# Designing a minibinder against a bacterial HTH arsR-type domain

The target is a bacterial HTH arsR-type domain-containing protein.

Target sequence: MAPREHAHPALCDVELVTVLSALAEPTRLRIVRMLAAMEGERAWKDIDLPIAQSTLSHHLKILRNAGLVHNRSEGTRCFISLRDDELESRFPGLLESVLSCGDGLAPEGTRDA

Starting binder sequence: GLSEREAYELMLRLLARAGLRFSDETMNRVRDVYERFRREGKSVDAFLNAAFFIPVEEVKSPRAYRAFARVMREVLRAAN

The two are predicted to dock like this:
């Protein structure tokens, strides 16, 4: 029996431009960075950004529909996680590049110089 | 578990031990969030999640990102 909540897209059905469009917003990029860094599931209530709850819900919906996150319901609680293994399989190297790229990021290997 | 103060102080200590340096502005913002969350009685988990979003803007290399993430996970685990 299918869950009564959200349908998540199969990543084979998601186009790259949809993923890139979802990441082309500072708040959504921050959410993805946090999920990638902290591993596993996070309670939705623990995503504490200085934005309205309706705005957060909107961003999470965009991320879900782009195949970036999985939303799991357990009673009245919602949990969110990054679909990192699936994203790496469908778009090799994409997530790591997005997370490491910023305004003028320096290469990692220059710590002594 | 840890109190909010213990979690905040542990985070600062582990960030320093990892060699992670952040601007004074960034660390002042983290302290302000800590003090506000403590006054409002918010959980340590809520504080750590909010605190994550501030220094991460200055974490620009993959190595620094992994070190920062490791610190934050360690504090979260110790707090629970």

Every structure and effect here comes from computing and comparing predicted interfaces, and none is measured.

## Helix 4 and the surface around target Ala37

The first candidate carries R73L in binder helix 4, where Arg73 hydrogen-bonds to the backbone of target Ala37 and rests against target Glu39. The swap is predicted to destabilize the complex, so the starting design remains the parent sequence. The altered binder cannot be placed reliably on the target, perhaps because a leucine side chain is shorter and forms no hydrogen bonds.

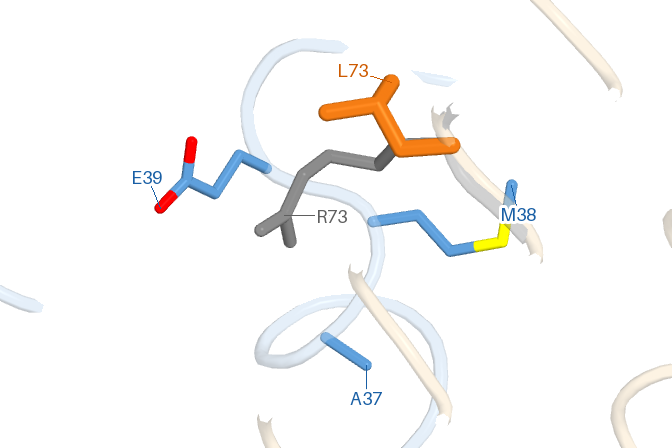
R73L is overlaid on the parent pose near target Ala37, Met38 and Glu39, with the old side chain gray, the new one orange and target residues blue. Each close-up shows one of several predicted models, with close polar atoms joined by dashes; some don't hold up in repeat predictions, and the text doesn't count them.

Next, R63E reverses the charge of binder Arg63, which has no consistent partner on the target. The change is predicted to be neutral and is not kept. Glu63 finds no partner either, suggesting that this position lies outside the working interface.

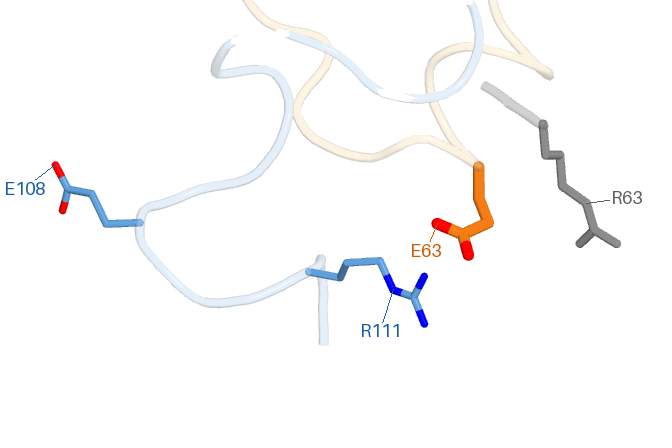
R63E is shown with target Glu108 and Arg111.

R73V returns to binder Arg73 and its contacts with target Ala37 and Glu39. Valine is predicted to be deleterious, and no dependable binding arrangement emerges. Like leucine, it probably lacks the reach and polar tip needed at the end of this target helix.

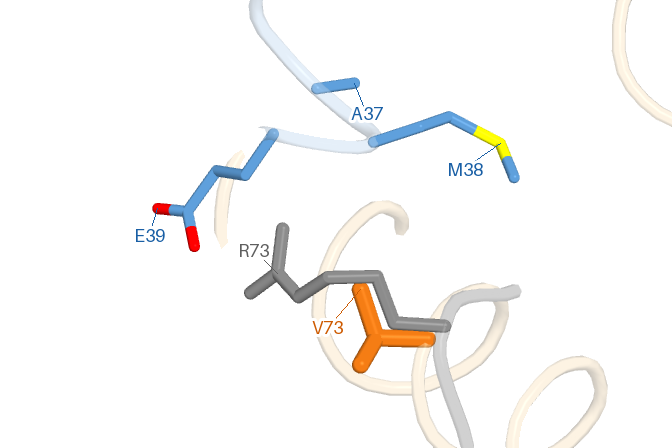
R73V is overlaid on the parent pose beside target Ala37, Met38 and Glu39.

Binder Tyr65 lies against target Arg33 and hydrogen-bonds to its backbone. Y65F removes the hydroxyl group. The predicted effect is neutral, and the parent sequence stays. Phe65 still meets target Arg33 and also touches Leu99, so hydrophobic packing by the ring seems to matter more than the hydrogen bond.

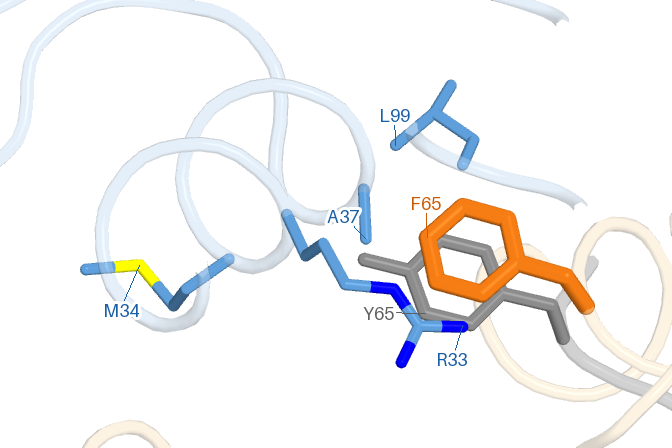
Y65F is shown among target Arg33, Met34, Ala37 and Leu99.

A69W puts a large ring system in place of the methyl group of binder Ala69, which sits against target Ala37. This candidate is predicted to destabilize the complex. Its position on the target becomes uncertain, most likely because tryptophan needs more room than the closely spaced helices allow.

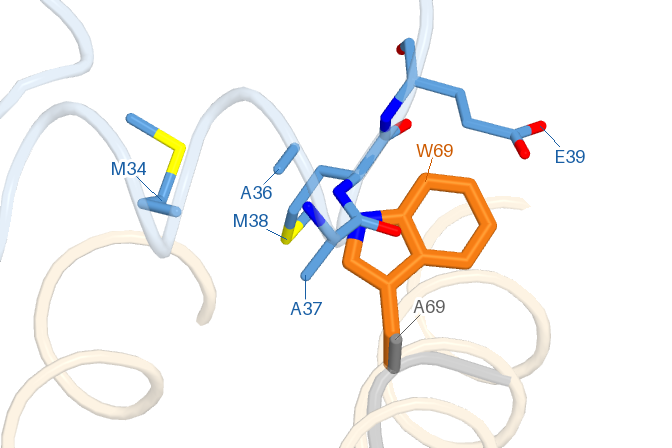
A69W is overlaid on the parent pose near target Met34, Ala37 and Met38.

## Helix 3 and its neighbours

Binder Asn49 hydrogen-bonds to target Arg42 and to the backbone of target Asp46, against which it also packs. N49D turns its amide into a carboxylate. The swap is predicted to be beneficial, and this candidate becomes the parent sequence. Asp49 forms a salt bridge with target Arg42 and contacts Met34. Elsewhere, binder Phe53 reaches target Ile31, although binder Ala50 leaves target Asp48 and binder Arg29 approaches the like-charged target Arg30. The new charge pair plausibly outweighs those costs.

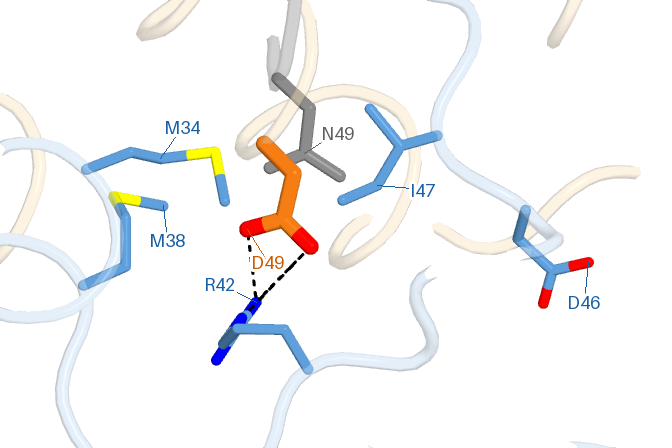
N49D is shown with target Met34, Arg42 and Asp46.

In the loop after helix 3, V59I adds a carbon to binder Val59, which only grazes target Arg33. The prediction is that this destabilizes the complex. Ile59 holds no lasting contact, binder Phe53 loses its backbone hydrogen bond to target Arg30, and binder Tyr65 separates from target Leu99. The local contacts do not explain why so small a change spreads this far.

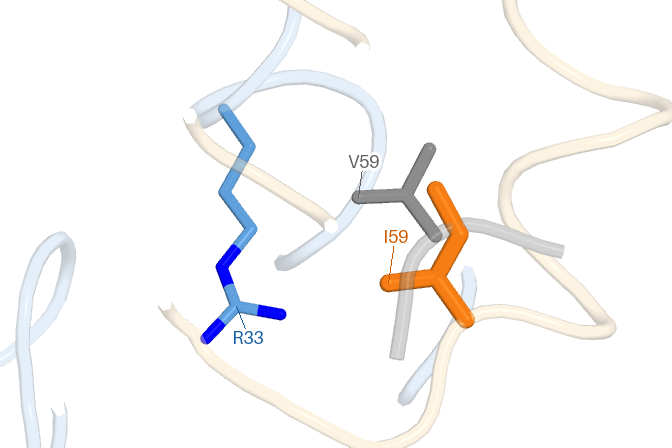
V59I is shown beside target Arg33.

D45Q removes the charge of binder Asp45, which makes only glancing contact with target Arg42. It is predicted to stabilize the complex and joins N49D in the parent sequence. Gln45 settles against target Arg42 and the binder shifts, bringing its Ala50, Tyr65 and Met72 against target Asp48, Ser100 and Met38, respectively. Binder Arg29 moves away from target Arg30, while packing is lost between binder Phe53 and target Ile31 and between binder Glu57 and target Arg30. A longer, uncharged side chain may suit a surface that holds acidic residues beside Arg42, though the benefit could be spread across the shifted interface.

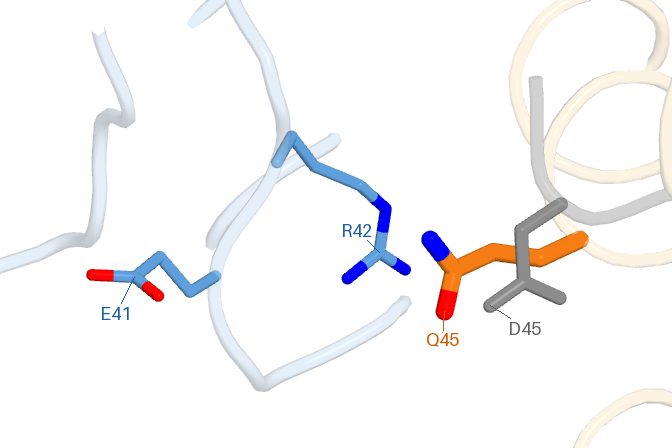
D45Q is shown with target Glu41 and Arg42.

F52R replaces binder Phe52, whose ring nestles among target Arg33, Met34, Ala37 and Met38. Arginine is predicted to be strongly deleterious, leaving no trustworthy placement of the binder. This largely nonpolar patch probably offers little compensation for burying a charge and losing the ring.

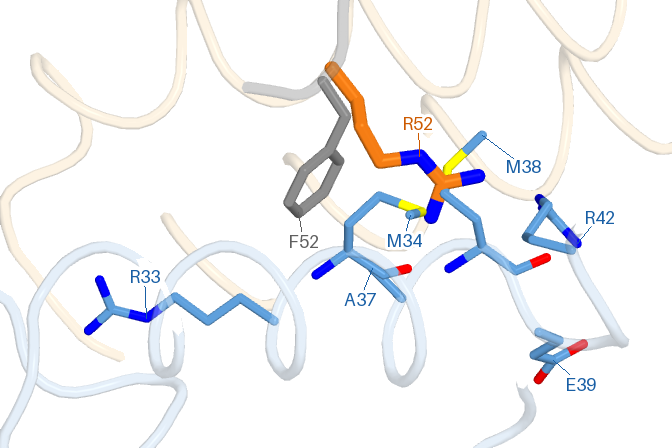
F52R is overlaid on the parent pose among target Arg33, Met34, Ala37 and Met38.

Y65H changes binder Tyr65, which now rests on target Leu99 and Ser100. A large destabilization is predicted, and the binding geometry becomes unclear. Since phenylalanine is tolerated in the starting design, the likely problem is that histidine's ring is too small and polar for this surface.

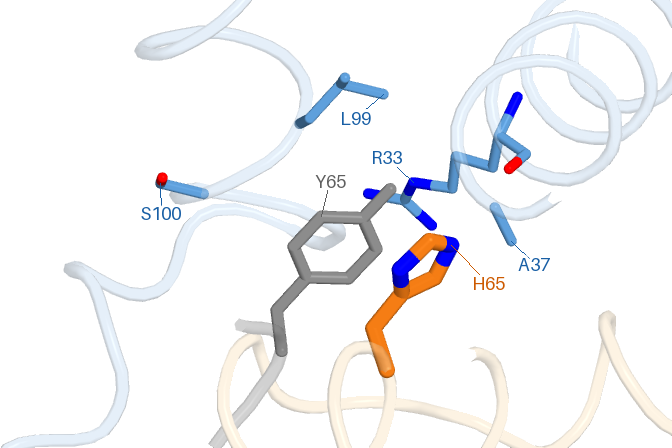
Y65H is shown with target Arg33, Ala37, Leu99 and Ser100.

Binder Val56 has no regular contact with the target, and V56F gives it a bulky ring. The swap is predicted to destabilize the complex severely. Phe56 does reach target Arg30 and Arg33, but the binder moves, and its Asp49, Phe52 and Tyr65 lose their respective contacts with target Met34, Arg33 and Ser100. The ring seems to act as a wedge, making its own contacts at the expense of better ones.

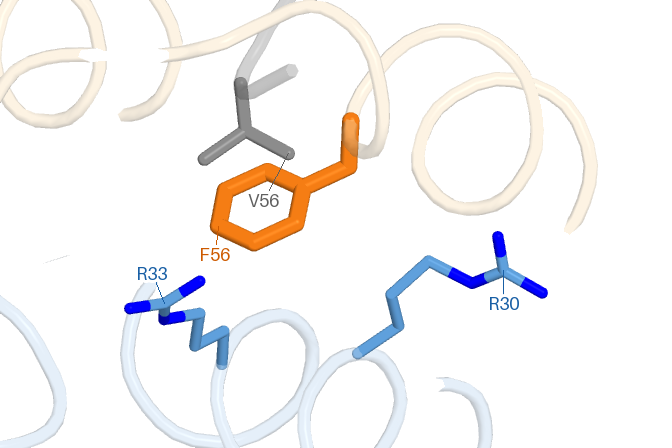
V56F is shown beside target Arg30 and Arg33.

F53R alters binder Phe53, which lies against target Arg30, Met34, Ile47 and Leu49 while its backbone hydrogen-bonds to Arg30. This candidate is predicted to be highly deleterious. No convincing complex is modelled, plausibly because the new positive charge faces both hydrophobic side chains and the like charge of target Arg30.

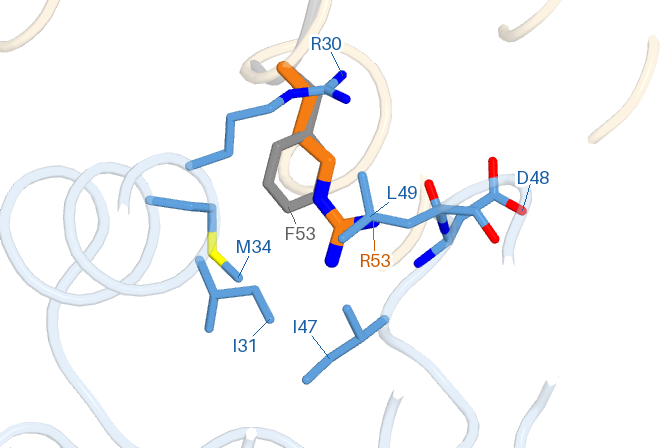
F53R is overlaid on the parent pose near target Arg30, Met34, Ile47 and Leu49.

F53G takes the same ring out of the same target pocket and leaves no side chain. It too is predicted to destabilize the complex greatly, with the binder's placement unresolved. Taken together, the two swaps suggest that the ring's packing is itself important. Glycine may also loosen helix 3.

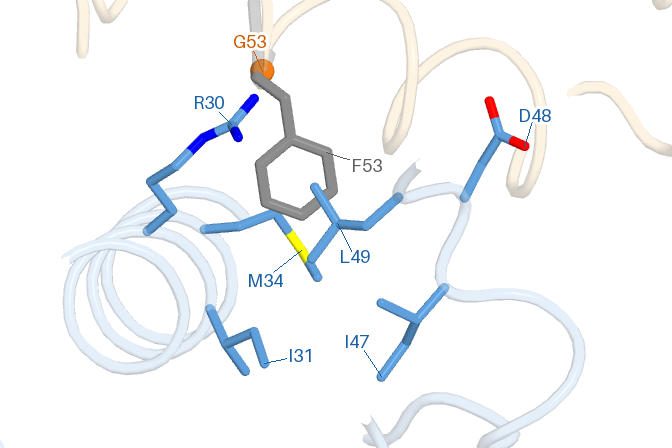
F53G is overlaid on the parent pose near target Arg30, Met34, Ile47 and Leu49.

## The rims at target Glu39 and Asp48

Near the end of helix 4, binder Leu76 touches target Met38. L76Q makes this side chain polar. The swap is predicted to be strongly beneficial and enters the parent sequence. Gln76 keeps the contact with target Met38, adds packing against Glu39 and hydrogen-bonds to the Glu39 backbone. Glutamine probably suits this loop because its carbon stem can pack while its amide meets an exposed backbone group.

Changes farther away may contribute. Binder Lys42 gains a salt bridge to target Asp48, and binder Leu48 meets target Met38. On the other hand, binder Glu40 comes near the like charge of target Asp48, and binder Ala50, Phe52 and Arg73 lose their respective packing with target Asp48, Met38 and Glu39.

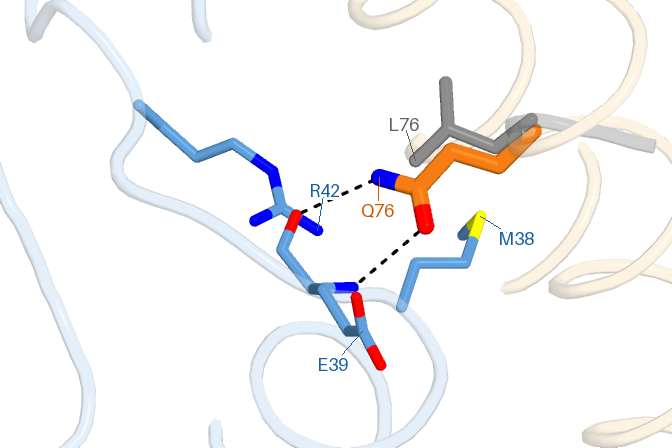
L76Q is shown with target Met38, Glu39 and Arg42.

R73Y revisits binder Arg73, now hydrogen-bonded to the backbone of target Ala36 and Ala37. Predicted stability is essentially unchanged, and arginine stays. Tyr73 lies against target Glu39 and hydrogen-bonds to it, while binder Phe52 regains target Met38. A long side chain with a polar tip may be all this position needs, although leucine and valine were tested in a different parent sequence.

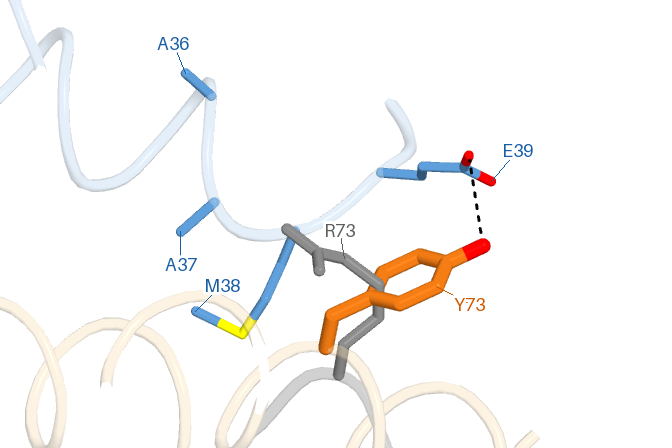
R73Y is shown with target Ala36, Ala37, Met38 and Glu39.

Q76Y exchanges binder Gln76, which touches target Met38 and Glu39 and bonds to the latter's backbone. Tyrosine is predicted to be deleterious here. It retains the hydrogen bond and the Met38 contact but no longer packs against Glu39. Binder Phe52 regains target Met38, yet binder Ala69 leaves target Ala37 and binder Ile54 loses a backbone hydrogen bond to target Arg30. The bond to Glu39 thus seems to be only part of glutamine's advantage, with its slimmer, flexible shape also counting.

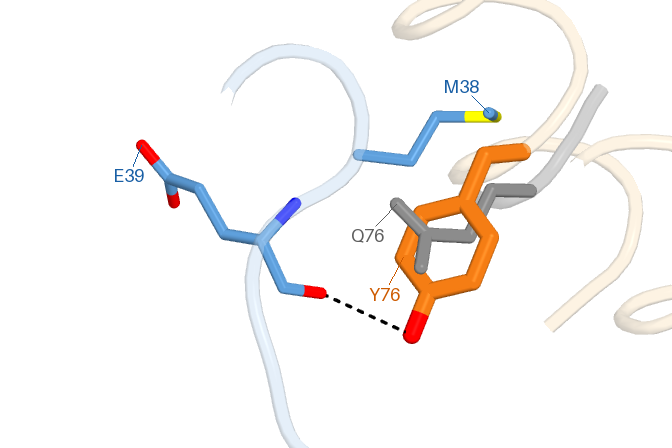
Q76Y is shown beside target Met38 and Glu39.

On helix 2, binder Phe37 leans on target Asp48, and F37K puts a positive charge in its place. The swap is predicted to destabilize the complex sharply. Lys37 forms a salt bridge with target Asp48, but binder Lys42 loses its own, and binder Leu48 parts from target Met38. Contacts regained by binder Ala50, Phe52 and Tyr65 apparently do not compensate. One reading is that the candidate merely trades salt bridges while giving up a ring that helps support the interface.

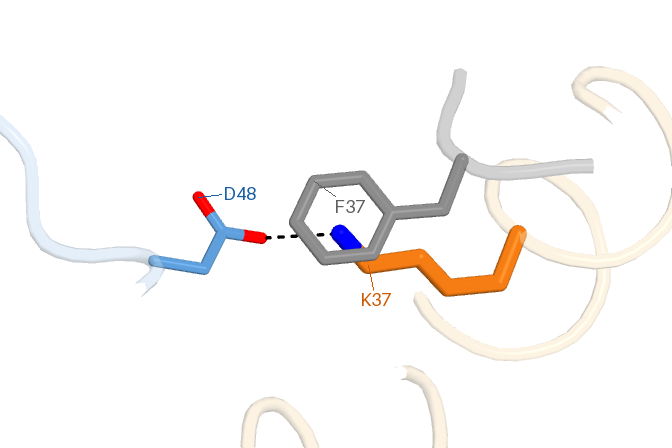
F37K is shown with target Asp48.

A69S adds a hydroxyl to binder Ala69, opposite target Ala37. The swap is predicted to be neutral and is not carried forward. Ser69 makes the same contact, which, set beside the tryptophan result, suggests that small size matters more here than strict hydrophobicity.

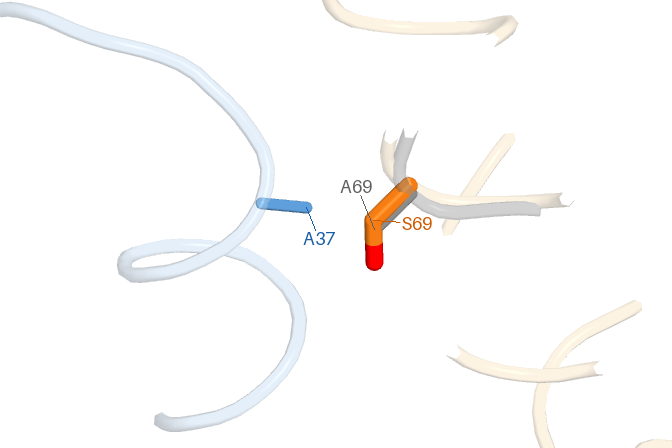
A69S is shown beside target Ala37.

## The whole interface

The best design combines D45Q, N49D and L76Q, and its complex is predicted to be far more stable than that of the starting binder.

Final binder sequence: GLSEREAYELMLRLLARAGLRFSDETMNRVRDVYERFRREGKSVQAFLDAAFFIPVEEVKSPRAYRAFARVMREVQRAAN

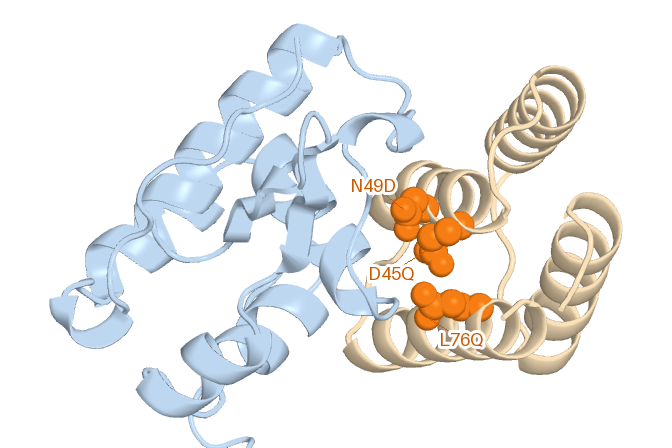
The final complex shows the target in pale blue and the binder in pale orange, with side chains that differ from the start as orange spheres.

The predictions favor an aromatic core on the binder. Phe52 covers target Arg33, Met34 and Ala37, while Phe53 fills the patch formed by target Arg30, Ile31, Met34, Leu49, Pro50 and Ile51. Binder position 65 takes tyrosine or phenylalanine near target Arg33 and Leu99, and Phe37 is preferred to lysine beside target Asp48.

Around that core, they favor polar side chains of suitable length. Binder Asp49 and the uncharged Gln45 meet target Arg42, and binder Gln76 fits the target loop at Met38 and Glu39. Binder position 73 appears to need reach and a hydrogen-bonding tip, as in arginine or tyrosine, whereas position 69 suits a small residue such as alanine or serine.

The predictions argue against arginine at binder positions 52 and 53, glycine at 53, histidine at 65, and leucine or valine at 73. They also disfavor the bulkier replacements tried for Val56, Val59, Ala69 and Gln76. A new contact is best judged together with what it displaces, since even an added ring contact or salt bridge can accompany a much less stable predicted complex.